Designing a minibinder for an IS200-like transposase domain

A glutamate on a target helix, salt-bridged to arginines of the binder, is the most distinctive residue of this site. The target is a transposase IS200-like domain-containing protein from Flammeovirga, possibly just one domain of it, and the binder is a helical miniprotein of 91 residues. All structures and outcomes here are computed predictions, with no experiment behind them.

Target sequence: MTKSNNNLWVHVVWNTKYSREYFNQSLWKNYLNKLFFEISDEYKIQLYVVNGYTNHVHALIRLRGTQNIAAIVKYLKGKSSKMINEELGINHFNWQNGYYSCSVSPDRVKKVENYILNQWTKHSNQKLKDELKYFAFEDF

Starting binder: MSPEEAFRRLMRLRRELFRAIRRGDARRHRRILREIVRLLRGAGLNIPVALLFEAEGDDEEFLRLLEEYAENQPALRRVFRRGRRAIRRRR

A model of the two together, with the target as the first chain:
């Protein structure tokens, strides 16, 4: 453990502009997951797991004592938007303004991790709508 | 570039893309992806980029998915059929 034993975990969620469906499971597996880990390495973000669905991103992050969640999300969204536009040729790709964040107690970290990993096995149209409402995406 | 030539190049680049992904070669992965996107734009092939990652290791299934995507786009379907036929002739 570090000298300052920080055990602070955050679950972050954000979606594409207008909830547009740009992604599929193969793009997540073969590109997006790696992209977010590369960004995290560059900005020294402790990203534990990242996954998502057709139009949104879930990330589980352990905070360093010197970091704030707003800055972390800004780096993840800003750099990924640039790379997606440049490398995938998706003209005018953009994230929706805002994000959801919630602290995660250490004993719940594994459950949240599993929830994030299983985005493609449990989504239905109704479950997706319920998830977006829970994270307050539709109140933008 | 002819549609047949564009498809042969696409299939080659796509195989190289997956090879780079398996090896964890991030620079090569991104370079190849940009080259594929430029190829498709230059050939007028409007293929969603997410589709490029389907059917890893199964070129025939990938070609079927392309024809399915173009189901209601007759000109695009004809290009894909010609491309699929040209790839089969090399076998």
């Amino acid at each position: 453990m570090t000298k300052s034993n920080n055990n602070l975990w955050v679950h972050v969620v954000w979606n594409t502009k207008y909830s547009r469906e740009y992604f599929n499971q193969s793009l997540w597996k073969n590109y997006l997951n790696k992209l977010f880990f590369e960004i995290s390495d560059e900005y020294k973000i402790q990203l534990y797991v990242v996954n998502g669905y057709t139009n949104h991103v879930h990330a589980l992050i352990r905070l360093r004592g010197t970091q704030n969640i707003a800055a972390i999300v800004k780096y993840l969204k800003g750099k990924s938007s640039k790379m997606i536009n440049e490398e995938l040729g998706i003209n005018h790709f953009n994230w929706q303004n805002g994000y959801y964040s919630c602290s995660v107690s250490p004993d719940r970290v594994k459950k949240v991790e599993n929830y994030i990993l299983n985005q493609w096995t449990k989504h239905s149209n109704q479950k997706l709508k319920d998830e977006l409402k829970y994270f307050a995406f539709e109140d933008f | 570039m002819s549609p047949e030539e564009a498809f042969r190049r696409l299939m080659r680049l796509r195989r190289e893309l997956f090879r780079a992904i398996r090896r964890g070669d991030a620079r090569r992965h991104r370079r190849i992806l940009r080259e594929i996107v430029r190829l498709l734009r230059g050939a007028g092939l409007n293929i969603p980029v997410a589709l490029l990652f389907e059917a890893e290791g199964d070129d025939e299934e990938f070609l079927r998915l392309l024809e399915e995507y173009a189901e209601n786009q007759p000109a695009l379907r004809r290009v894909f059929r010609r491309g699929r036929r040209a790839i089969r002739r090399r076998r």

That glutamate is Glu87. Beside it on the target lie Leu88 and a loop bearing Gly89 and Asn91, while another stretch supplies Asn24, Ser26, Leu27, Asn30 and Tyr31. Each step mutates the template, meaning the best binder so far, and is judged against it. Mutated residues always belong to the binder.

Step 1. His29Gln changes a helix 2 residue that only grazes the target's Asn30 and Tyr31. Is the variant predicted to bind less well than the template? Result: No, it is predicted to bind better, and it becomes the template. Gln29 hydrogen-bonds to the backbone of Asn30, and elsewhere the binder's Ala50 settles against the target's Asn24. The flexible amide probably reaches a partner that the ring could not.

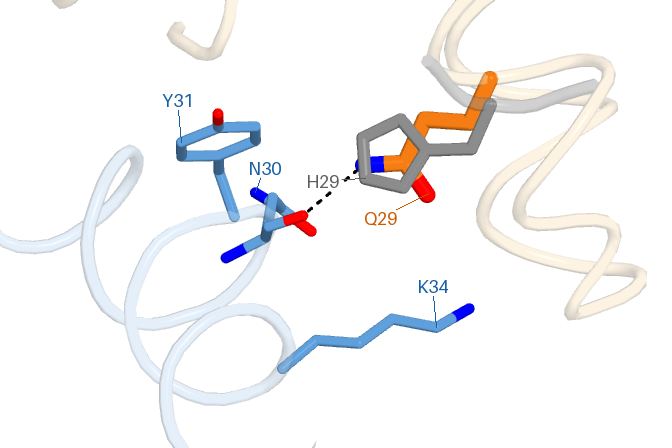
His29Gln near the target's Asn30, Tyr31 and Lys34, with the old side chain in gray, the new one in orange and target residues in blue. Throughout, dashed lines are the polar contacts of just the one model drawn; some don't hold up in repeat predictions, and the text doesn't count them.

Step 2. Arg41Leu replaces a helix 2 arginine that, in this template, just brushes the target's Gly89. Is it predicted to weaken or strengthen the binder's grip? Result: Weaken it, so the template stays. The variant yields no reliable pose. In the starting design Arg41 hydrogen-bonds to the target's Gly89 and Asn91, which suggests that this loop suits a long polar side chain.

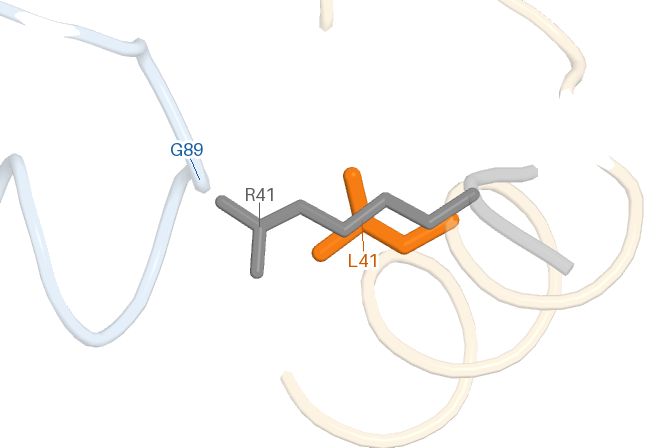
Arg41Leu beside the target's Gly89.

Step 3. Arg30Tyr alters a helix 2 residue that forms salt bridges with the target's Glu38 and Glu87 and rests against the latter. Should we expect it to boost binding? Result: No, expect a steep decline, and the mutation is dropped. No dependable pose emerges. The likely cause is that neutral tyrosine cannot offset the negative charge of these glutamates.

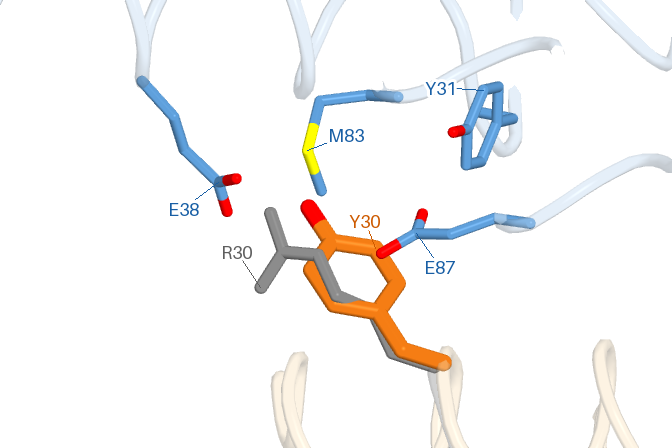
Arg30Tyr laid onto the template's pose, with the target's Tyr31, Glu38, Met83 and Glu87.

Step 4. Phe18Trp and Asn46Asp come together. Phe18, in helix 1, scarcely reaches the target's Asn30, and Asn46 is a loop residue with no steady target contact. Is the variant predicted to lose affinity? Result: No, it gains predicted affinity, and both mutations enter the template. Trp18 lies against Asn30, while Asp46 still has no steady partner. The binder's Phe53 gains contact with the target's Tyr31, although Ala50 loses its packing on the target's Asn24 and Leu27, and Glu54 its hydrogen bond to the target's Ser26. The larger ring plausibly fills a gap, but the two mutations' contributions cannot be separated.

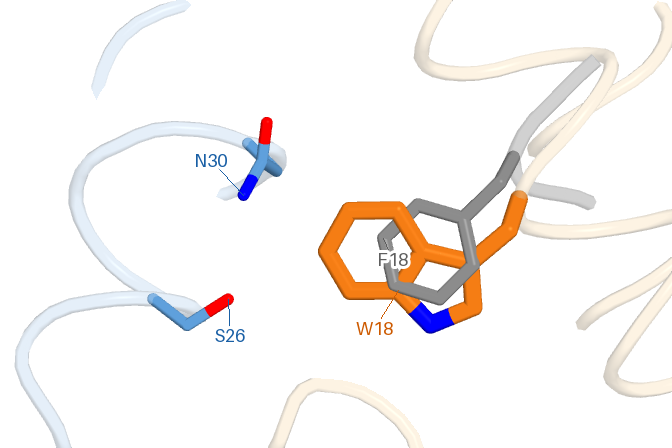
Phe18Trp with the target's Ser26 and Asn30.

Step 5. Gly24Met changes a loop residue with no lasting target contact, and Val37Pro a helix 2 residue nestled against the target's Leu88 and Gly89. How does the pair change predicted affinity? Result: It probably lowers it greatly, and neither is kept. Met24 finds no partner, Pro37 retains Gly89 but loses Leu88, and the binder's Arg41 lets go of the target's Asn91. Proline may distort the helix, though losing a flexible loop glycine could also cost.

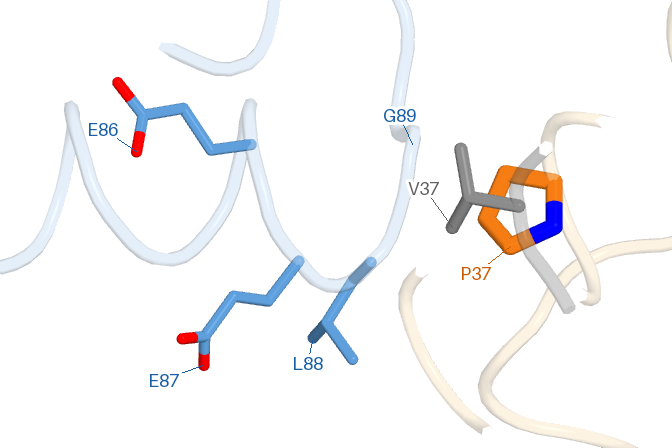
Val37Pro facing the target's Glu86, Glu87, Leu88 and Gly89.

Step 6. Trp18Asn replaces the helix 1 ring that lies against the target's Asn30. What is the expected affinity change? Result: A large decrease, so Trp18 stays. Asn18 makes no steady contact with the target. The order of tryptophan, phenylalanine and asparagine fits the idea that this position needs a broad side chain to reach Asn30.

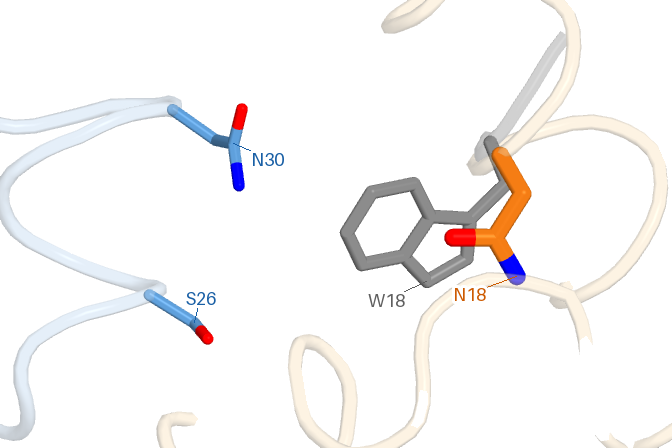
Trp18Asn with the target's Ser26 and Asn30.

Step 7. Gln29Met replaces the glutamine that hydrogen-bonds to the target's Asn30 backbone, and Ala50Phe enlarges a helix 3 residue whose backbone bonds to the target's Asn24. Is the variant predicted to bind less well? Result: Yes, far less well, and it is discarded. Met29 trades the hydrogen bond for packing on the target's Tyr31, while Phe50 keeps its backbone bond and also leans on Asn24. Either the lost polar bond or the added bulk could be responsible.

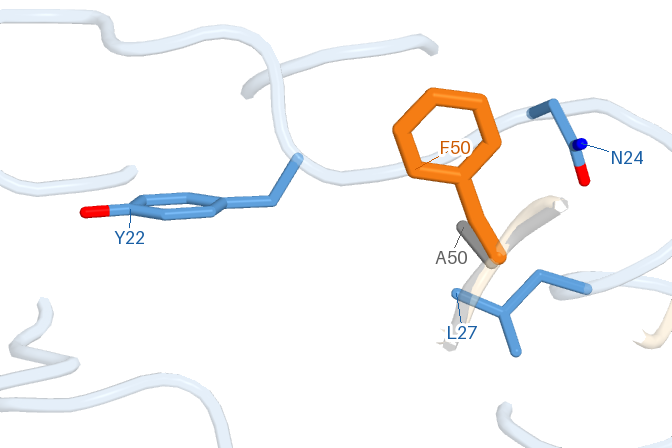
Ala50Phe near the target's Tyr22, Asn24 and Leu27.

Step 8. Val49Ile and Ala50Tyr both sit in helix 3, where Val49 touches the target's Leu88 and Ala50 makes its backbone bond to the target's Asn24. Would they weaken or strengthen the modelled grip? Result: Weaken it sharply, leaving the template unchanged. Ile49 still touches Leu88, and Tyr50 presses on Asn24 without the backbone bond. Both aromatic variants at position 50 fare poorly, hinting at limited room, but each carries a second mutation.

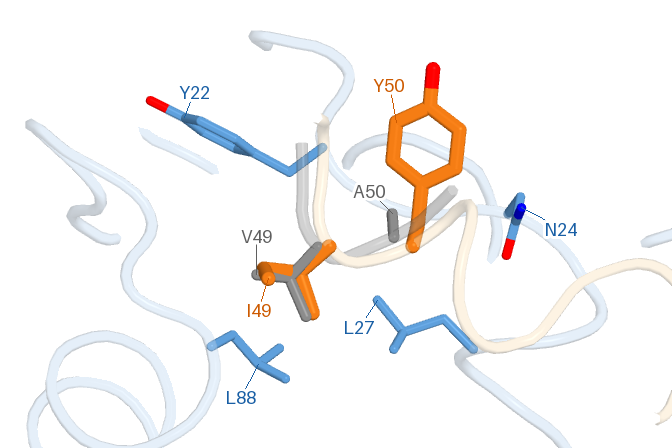
Ala50Tyr and Val49Ile with the target's Tyr22, Asn24, Leu27 and Leu88.

Step 9. Gly24Gln changes the loop glycine that has no steady target contact, and Leu33His a helix 2 residue resting on the target's Tyr31. Should we expect a boost in binding? Result: No, expect a severe decline, and both are set aside. Gln24 has no steady partner. His33 touches the target's Tyr31 and Glu87 and hydrogen-bonds to the Glu87 backbone, so the added contacts do not explain the loss. Burying a polar ring may be costly, or the loop may need its glycine.

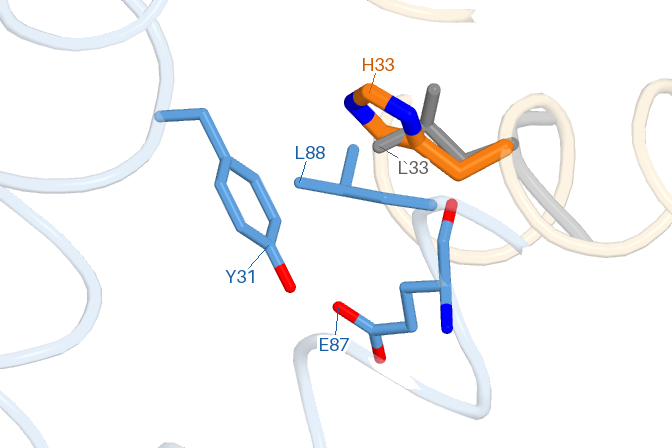
Leu33His among the target's Tyr31, Glu87 and Leu88.

Step 10. Val37Tyr changes the helix 2 valine that sits against the target's Leu88 and Gly89. Does the variant lose predicted affinity? Result: Yes, a great deal, so Val37 remains. The complex has no trustworthy pose. Tyrosine is probably too large for this spot, which, judging also from the proline variant, seems to suit a compact side chain on an undistorted helix.

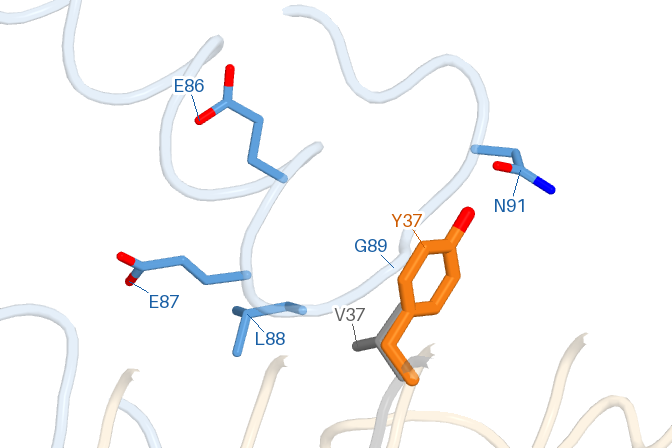
Val37Tyr beside the target's Glu86, Glu87, Leu88, Gly89 and Asn91.

Step 11. Ala26Lys lengthens a helix 2 residue in faint contact with the target's Glu38. How does it change predicted affinity? Result: It probably lowers it substantially, and it is not adopted. Yet Lys26 packs against Glu38 and forms a salt bridge with it, and the binder's Ala50 regains the target's Leu27. These contacts do not account for the drop, though repulsion from the target's nearby Lys34 is one possibility.

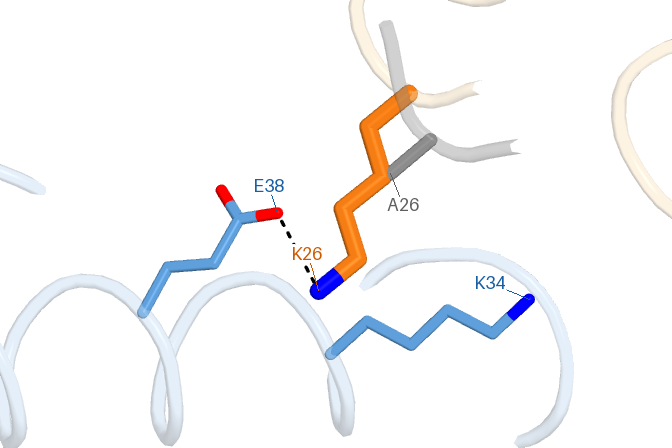
Ala26Lys with the target's Lys34 and Glu38.

Step 12. Phe62Gly removes a helix 4 side chain that makes no steady contact with the target. What is the expected affinity change? Result: An increase, and this variant becomes the template. Gly62 has no target contact either, so the contacts offer no explanation. Any benefit is presumably indirect, perhaps through how the binder's helices settle together.

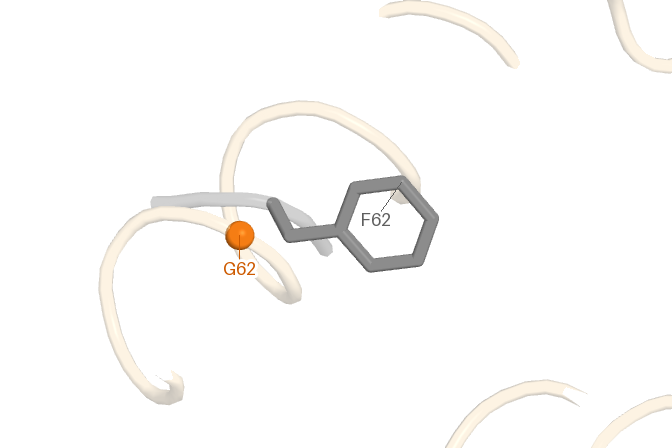
Phe62Gly, with no target residue close enough to be drawn.

Step 13. Glu54Tyr replaces a loop residue that hydrogen-bonds to the target's Asn24 and lies against it. Is the variant predicted to bind less well? Result: Yes, much less well, so Glu54 is retained. No convincing pose is found. A bulky ring probably cannot reproduce the way the carboxylate accepts a hydrogen bond from Asn24.

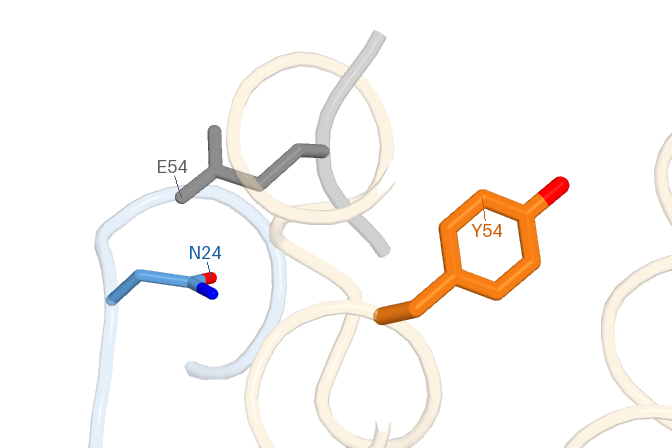
Glu54Tyr laid onto the template's pose, beside the target's Asn24.

Step 14. Arg41Ile replaces the arginine now hydrogen-bonded to the target's Asn91, and Leu51Met a helix 3 residue that skims the target's Asn24. Are they predicted to weaken or strengthen the grip? Result: Weaken it greatly, and neither is carried forward. The variant cannot be placed on the target with confidence. As in step 2, a hydrophobic side chain at position 41 cannot hydrogen-bond to the loop, though Met51 may share the blame.

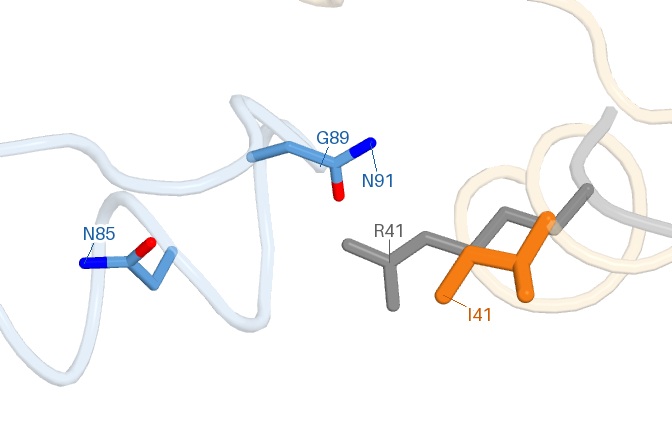
Arg41Ile laid onto the template's pose, with the target's Asn85, Gly89 and Asn91.

Step 15. Ala55Gly trims a loop residue with no steady target contact. Should we expect it to boost binding? Result: No, expect essentially no change, and the template stands. Gly55 has no partner either. The binder's neighboring Glu56 gains a hydrogen bond to the target's Ser26, apparently with little net benefit.

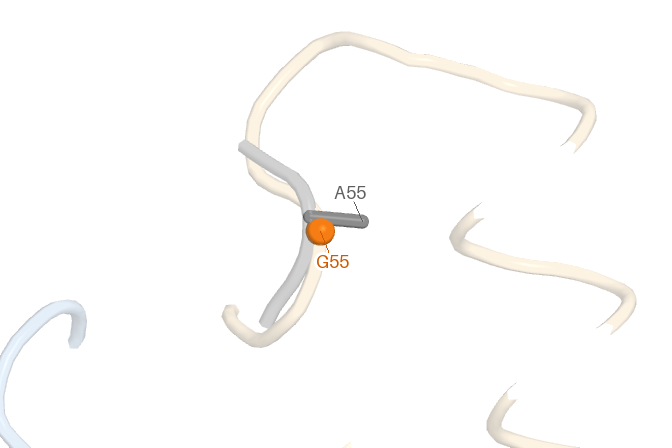
Ala55Gly, with no target residue near enough to show.

Step 16. Arg12Glu reverses a charge in helix 1, and Ile32Val shortens a side chain in helix 2. Neither original residue steadily touches the target. Is the variant predicted to lose affinity? Result: No, predicted affinity is about the same, and the template is kept. The new residues also make no steady contact, which probably explains why they are tolerated.

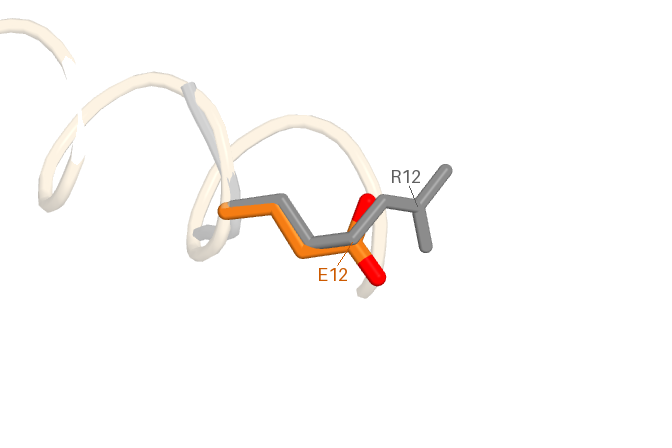
Arg12Glu, with no target residue within drawing range.

The best design overall comes from step 12 and carries Phe18Trp, His29Gln, Asn46Asp and Phe62Gly. It is predicted to bind far better than the starting binder, with a confidently modelled interface.

Final binder: MSPEEAFRRLMRLRRELWRAIRRGDARRQRRILREIVRLLRGAGLDIPVALLFEAEGDDEEGLRLLEEYAENQPALRRVFRRGRRAIRRRR

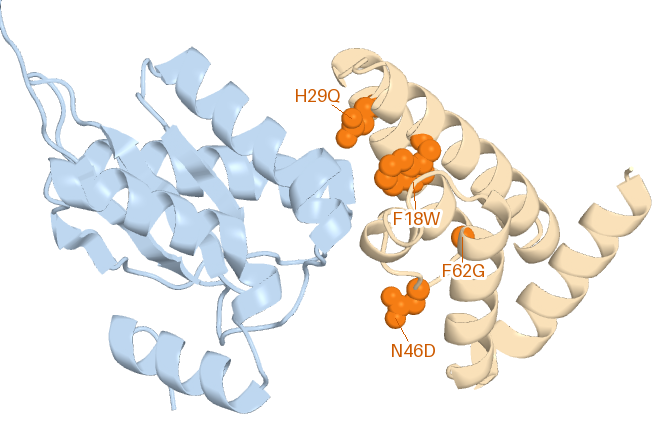
The whole final complex, with the target in pale blue, the binder in pale orange and side chains that differ from the start as orange spheres.

For this target, the predictions favor arginines on helix 2: Arg30 for the target's Glu38 and Glu87, Arg34 for its Glu86 and Glu87, and Arg41 for a hydrogen bond to its Asn91. Around the target's Asn30, they favor a broad ring at position 18, hydrophobic Ile21 and a hydrogen-bonding glutamine at 29. The binder's Leu33, Val37 and Val49 cover the target's Tyr31 and Leu88 with modest hydrophobic side chains, and its Phe53 spans the target's Ser26, Leu27, Asn30 and Tyr31. Small Ala50 and acidic Glu54 hold the target's Asn24, while Glu56 pairs with its Lys29. Of these, positions 21, 34, 53 and 56 are never mutated, so their roles rest on modelled contacts alone.

The predictions disfavor tyrosine at 30, 37 or 54, a small polar residue at 18, a hydrophobic one at 41 and lysine at 26. On the weaker evidence of paired mutations, they also argue against aromatics at 50, methionine at 29, histidine at 33, proline at 37 and replacing Gly24. A new hydrogen bond or salt bridge does not by itself ensure better predicted binding.